The target is a DUF1653 domain-containing protein from Pseudomonadota.

Target sequence: MFGQTDESGQGPRHAFEYAWQIDEKFHCGLGYLETGIYEHFKSKPDDKKQYEVFGVVQNEREVLVIYRPLYGTRPMMIRPLSMFLEEVNKPDIGYKGPRFYLVSEN

Starting binder sequence: NDIILSDSQLEFLIYHMAPNVARRVIRRKGLKLSKKTVLEIVEEAAEEAFKEAQRLRKKGKSMEDIILTAREVVKRVVARLIKKYQ

The predicted pose of the binder on its target:
Amino acid sequence: MFGQTDESGQGPRHAFEYAWQIDEKFHCGLGYLETGIYEHFKSKPDDKKQYEVFGVVQNEREVLVIYRPLYGTRPMMIRPLSMFLEEVNKPDIGYKGPRFYLVSEN
Amino acid sequence: NDIILSDSQLEFLIYHMAPNVARRVIRRKGLKLSKKTVLEIVEEAAEEAFKEAQRLRKKGKSMEDIILTAREVVKRVVARLIKKYQ
């Protein structure tokens, strides 16, 4: 298991080193999503919409993101990974890109 | 309205979270450790964090408290394990 990936072999959705080796050993879905602070595309300087992503869980049918907003009462939330990683195209506001984008590691 | 994770989901989450936390702790100390060493550190930190998470669940703590505490346990264990490389 260990050492099957060269030193540069990080997964396409992770900046985290060795994610696929950890996924093979622990079956934890690390190759899907990096943890950290994400920002929603509608975030504005005077109304920041930032979220802390703790990681993912897997049930029988889907991978779910466990996260919370860094504003308001900060309730823990769940969202399917596919919806979290969704690209959006909103020509009426001039935005095309990810719904959530990583802004810092925590 | 707290979320509730099964034991297997909580373990999955902690094992996803632990390598991300460990990498940051190691990097902030300026250390360059081998892949094997990092994975061994991650495994030990995740195991300890999961044991503490289960203990807190038995005490009726919220899932938010459990997840936050598990992350802090990972940080503490990683910091302890890397002292010999500093």

Nothing here is measured in a lab: structures and outcomes alike are computed predictions.

What is the predicted effect of the binder mutations R28→L + E43→D + L68→Q + R71→F?

Result: Negative, so the starting design remains the reference. In helix 3, F71 still touches target E52 and F54 but cannot form arginine's salt bridge to E52, while Q68 trades nonpolar contact with target R68 for a hydrogen bond. The shorter D43 in helix 2 loses target F26, and L28 in helix 1 loses a faint touch on target N106. The pose shifts, and no single mutation can be blamed.

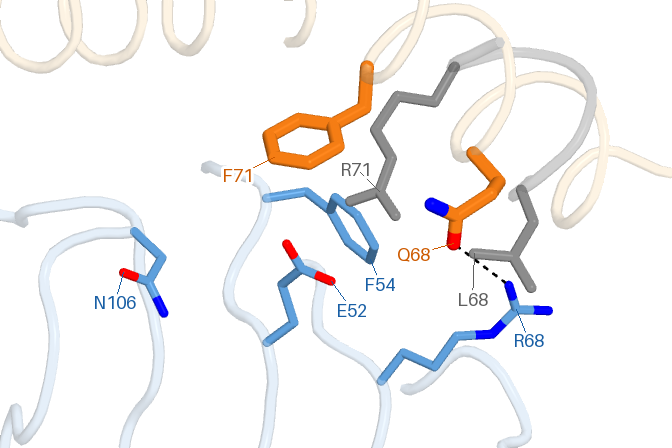
R71→F and L68→Q with target E52, F54 and R68; in close-ups, old side chains are gray, new ones orange and target residues blue. Only one of the repeated predictions is pictured each time, with dashes for its possible hydrogen bonds; the discussion ignores those that don't recur across predictions.

Statement: F12→M + R24→Y + E43→D + L68→F would impair recognition of the target. True?

Result: True, recognition is predicted to suffer. In helix 1, F12 spans target H27–G29 and V56–Q58, whereas M12 reaches only V57 and Q58. Y24 gives up the salt bridge and hydrogen bond to target E105 and rests against N106. D43 again loses target F26, while F68 keeps leucine's partners.

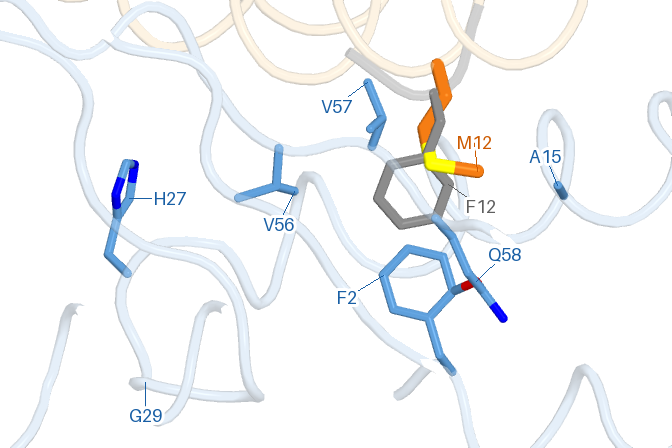
F12→M with target H27, G29 and V56–Q58.

Is the R24→L variant predicted to bind the target more strongly?

Result: No, it is predicted to bind more weakly. Leucine lies against target E105 and N106 but can make neither arginine's salt bridge nor its backbone hydrogen bond to E105, and the pose shifts. This acidic spot probably needs a polar partner.

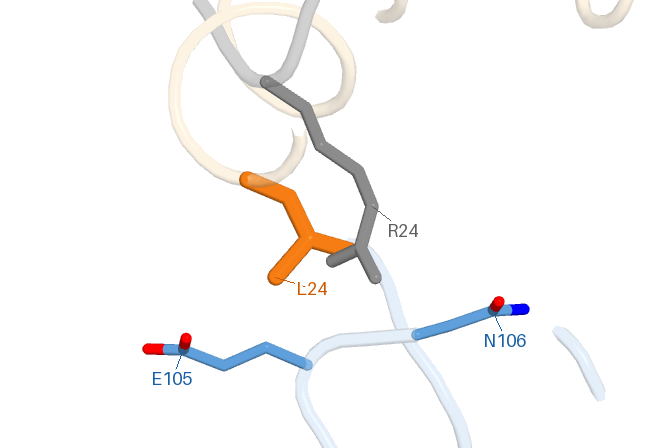
R24→L with target E105 and N106.

How does L5→V + F12→L + Y15→F + R71→H affect recognition of the target?

Result: Predicted recognition suffers greatly. V5, in the binder's opening loop, loses target V57, and H71 keeps target F54 but loses the E52 salt bridge. In helix 1, L12 and F15 leave their old partners for the target's helix around A15–A19. Together, the mutations seem to pull the binder out of position.

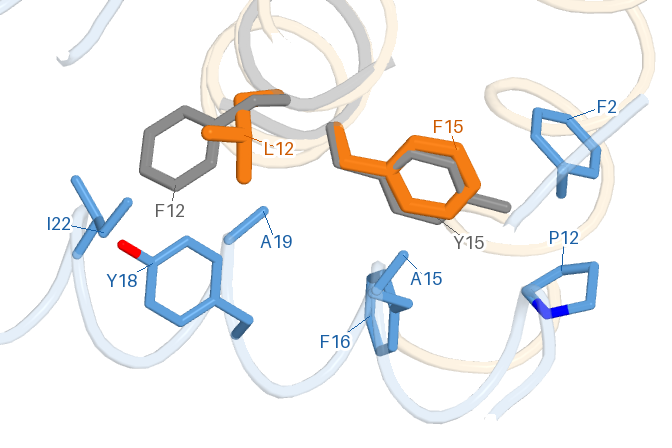
F12→L and Y15→F with target A15, F16, Y18 and A19, the old binder overlaid on the new pose.

Would the binder bind better or worse after L13→T?

Result: Far worse, by prediction. L13, in helix 1, nestles against target G55, V56, V57 and I66. Threonine keeps I66 and hydrogen-bonds to the V56 backbone, but the pose shifts. A small polar side chain probably covers this hydrophobic patch too poorly.

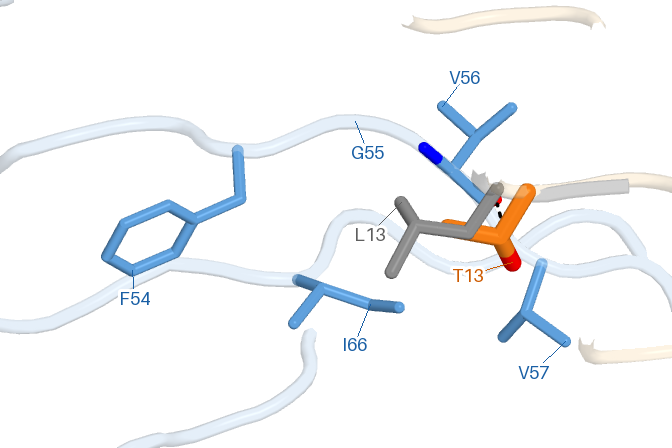
L13→T with target G55, V56, V57 and I66.

What does Q9→L do to predicted binding?

Result: The effect is strongly negative. Q9, early in helix 1, rests against target V57. Leucine might seem a good match for valine, yet the variant cannot be placed reliably on the target. Glutamine's polar tip may matter, though its one contact does not explain so large a loss.

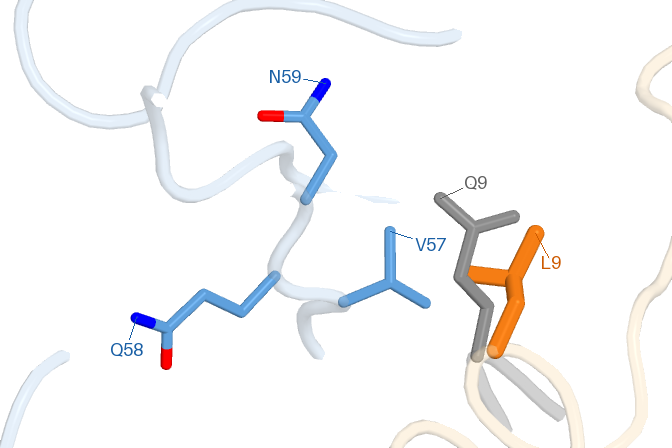
Q9→L with target V57, Q58 and N59, overlaid on the reference pose.

Statement: P19→E would impair recognition. True?

Result: Not true; predicted recognition stays about level, and the reference stands. P19, in helix 1, touches target F16, I22 and L30, while glutamate meets W20 in a shifted pose. Those proline contacts appear replaceable.

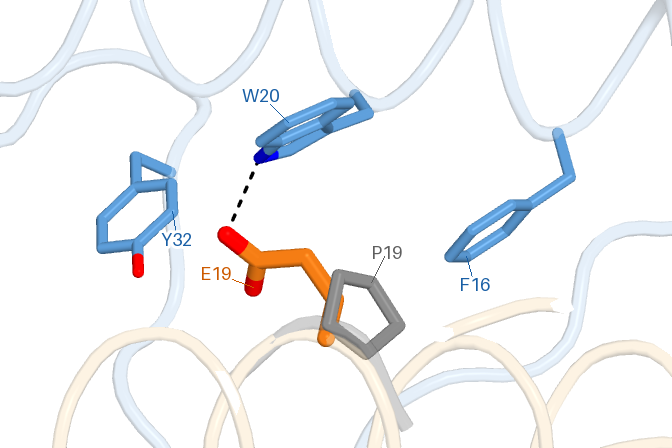
P19→E with target F16, W20 and Y32, the old binder overlaid on the new pose.

Is the I67→W variant expected to bind more strongly?

Result: No, it is expected to bind much more weakly. I67, in helix 3, sits against target F54 and M76. Tryptophan keeps F54 and hydrogen-bonds to its backbone, but loses M76 as the binder shifts. The ring is probably too bulky for this site.

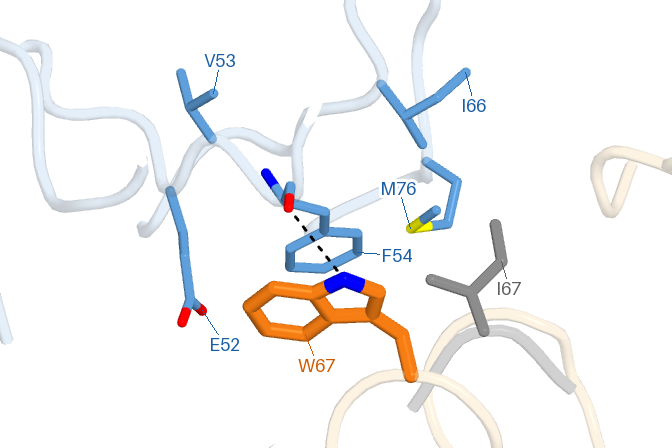
I67→W with target F54, I66 and M76.

What happens to recognition with F12→Y + L13→I + H16→D + L68→E?

Result: Predicted recognition falls sharply, and no dependable pose emerges. In the reference, H16 in helix 1 hydrogen-bonds to the backbone of target L33 and V56, F12 and L13 cover the strand around V56, and L68 touches target F54 and R68. Placing acids against largely nonpolar surfaces may be costly, but the four mutations cannot be separated.

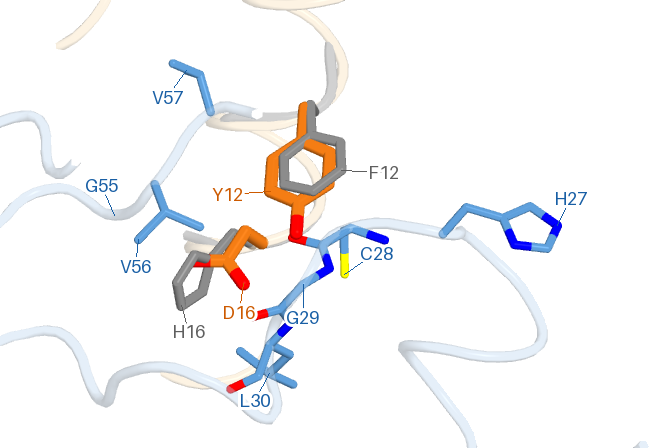
F12→Y and H16→D with target H27–L30 and G55–V57, overlaid on the reference pose.

Would binding be better or worse after E64→T?

Result: Better, as modelled, and this design becomes the reference. In helix 3, threonine keeps the contact with target M76 but gives up glutamate's salt bridge to target R68, so that bridge seems dispensable. Binder R23 and V38 also pick up target W20, though the contacts do not clearly explain the gain.

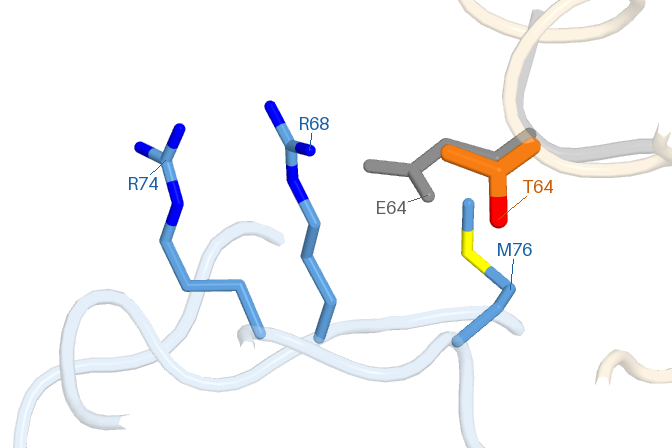
E64→T with target R68, R74 and M76.

What is the predicted effect of A18→K?

Result: Negative. A18, in helix 1, has no lasting target contact, and lysine only grazes target F16. The pose shifts, costing binder H16 its hydrogen bond to the target V56 backbone and binder N20 its contact with target T35. The long, charged side chain may do its harm indirectly, by unseating these neighbours.

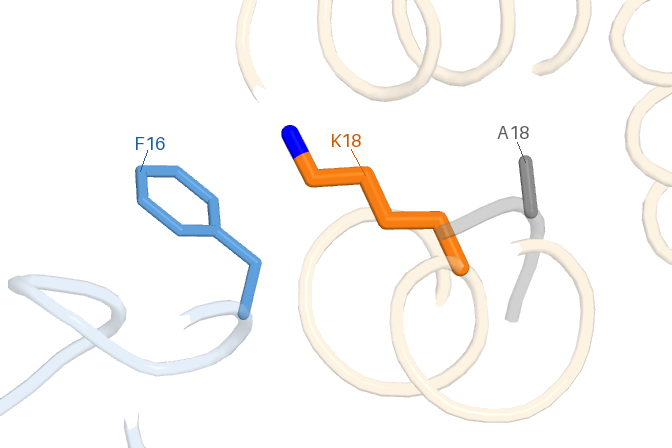
A18→K with target F16.

Statement: F12→Q + R24→N + V42→Q + I82→V would impair recognition. True?

Result: Not true; predicted recognition improves, and all four mutations pass into the new reference. Q12 exchanges broad aromatic contact for a hydrogen bond to the target Q58 backbone, which binder Q9 now also bonds to. N24 replaces arginine's salt bridges to target E34 and E105 with hydrogen bonds, keeping the polar link that leucine and tyrosine lacked, though it loses target T35. Q42 in helix 2 newly reaches target F16, while position 82 in helix 3 stays off the interface. The credit belongs to the set.

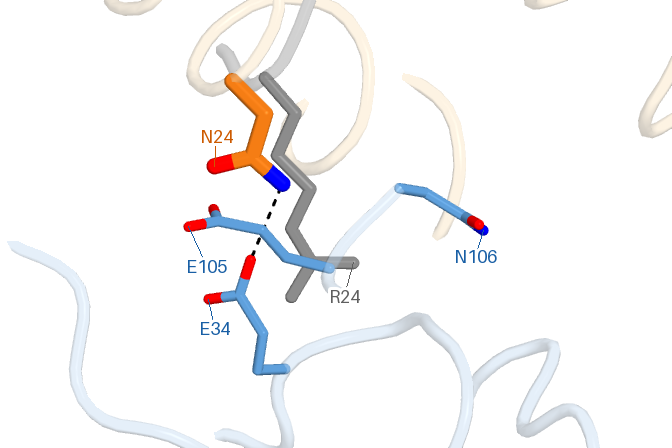
R24→N with target E34, E105 and N106, the old binder overlaid on the new pose.

Is the P19→F variant predicted to bind more strongly?

Result: No, it appears comparable and is not kept. Proline touches target F16 in the reference, whereas phenylalanine meets A19 and I22 in a shifted pose. As with glutamate, this position seems tolerant.

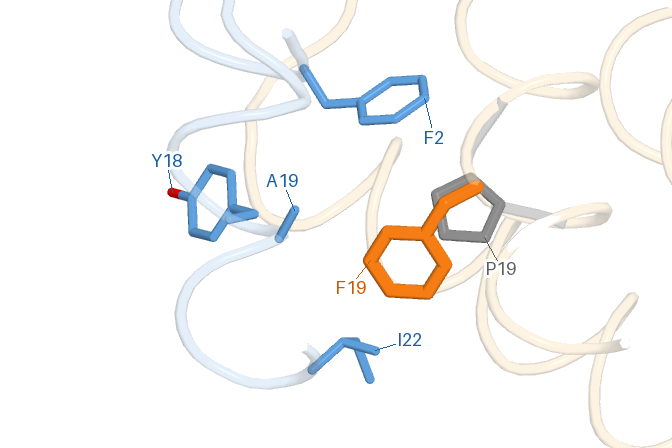
P19→F with target Y18, A19 and I22, the old binder overlaid on the new pose.

How is recognition affected by E11→D + L13→I + N20→Y + L68→W?

Result: It is predicted to suffer badly, with no trustworthy pose. In the reference, helix 1 residue E11 makes no stable target contact, but N20 hydrogen-bonds to the target T35 backbone, and L13 and L68 both touch target F54. Larger rings at 20 and 68, or altered branching at 13, could each spoil the fit.

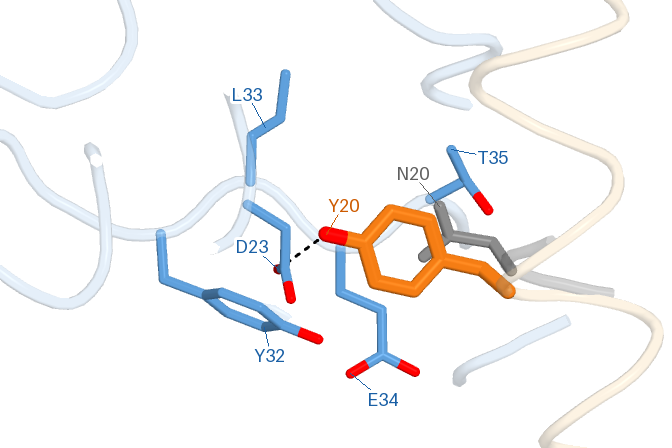
N20→Y with target Y32, L33, E34 and T35.

Would the binder do better or worse with L39→F?

Result: Neither; predicted binding is similar, and leucine stays. This helix 2 position swaps target Q10 for F16, while binder M17 loses target F54 and binder L68 loses target R68. The new aromatic contact seems to bring no net benefit.

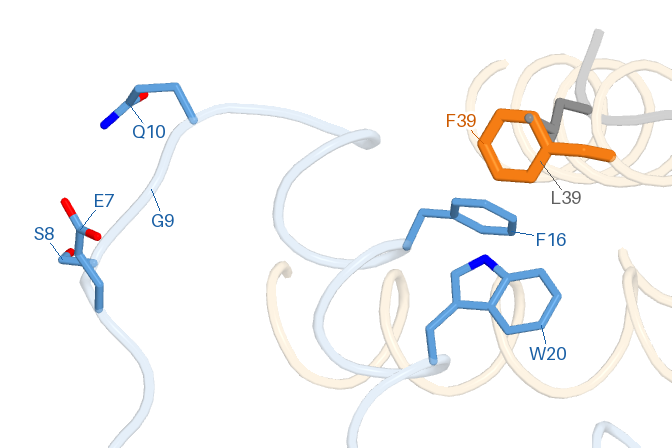
L39→F with target Q10, F16 and W20.

What is the predicted effect of Y85→Q on binding?

Result: Neutral, and the reference is unchanged. Neither side chain, at the end of helix 3, holds any contact with the target, which probably explains the indifference.

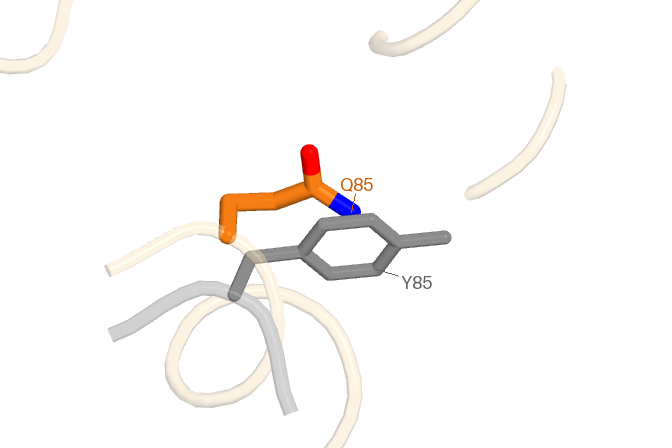
Y85→Q, with no target residue close enough to draw.

The best design overall carries F12→Q + R24→N + V42→Q + E64→T + I82→V. It is predicted to bind far better than the starting design, with a confidently modelled interface.

Final binder sequence: NDIILSDSQLEQLIYHMAPNVARNVIRRKGLKLSKKTVLEIQEEAAEEAFKEAQRLRKKGKSMTDIILTAREVVKRVVARLVKKYQ

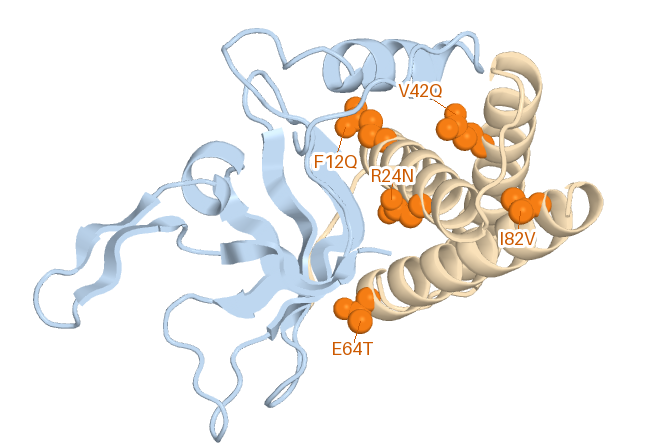
The final complex, with the target pale blue, the binder pale orange and side chains that differ from the start as orange spheres.

What does this target want from a binder?

The predictions favor medium-sized hydrophobic side chains over the target's F54–V57 strand and nearby I66 and M76. Binder L13 and I67 have the clearest support, with I3, L5, M17 and L68 completing the patch. Threonine is preferred to glutamate at binder position 64.

Around that patch, they favor polar side chains that bond to the target's backbone: binder Q9 and Q12 to Q58, H16 to L33 and V56, and N20 to T35. The target's acids are met by binder R23 at E34, R27 at E105, R71 at E52, and N24 at both E34 and E105. Several of these roles rest on modelled contacts or grouped mutations alone.

The predictions disfavor leucine at binder positions 9 and 24, threonine at 13, lysine at 18 and tryptophan at 67. Positions 19, 39 and 85 tolerate the substitutions tried, without gaining from them.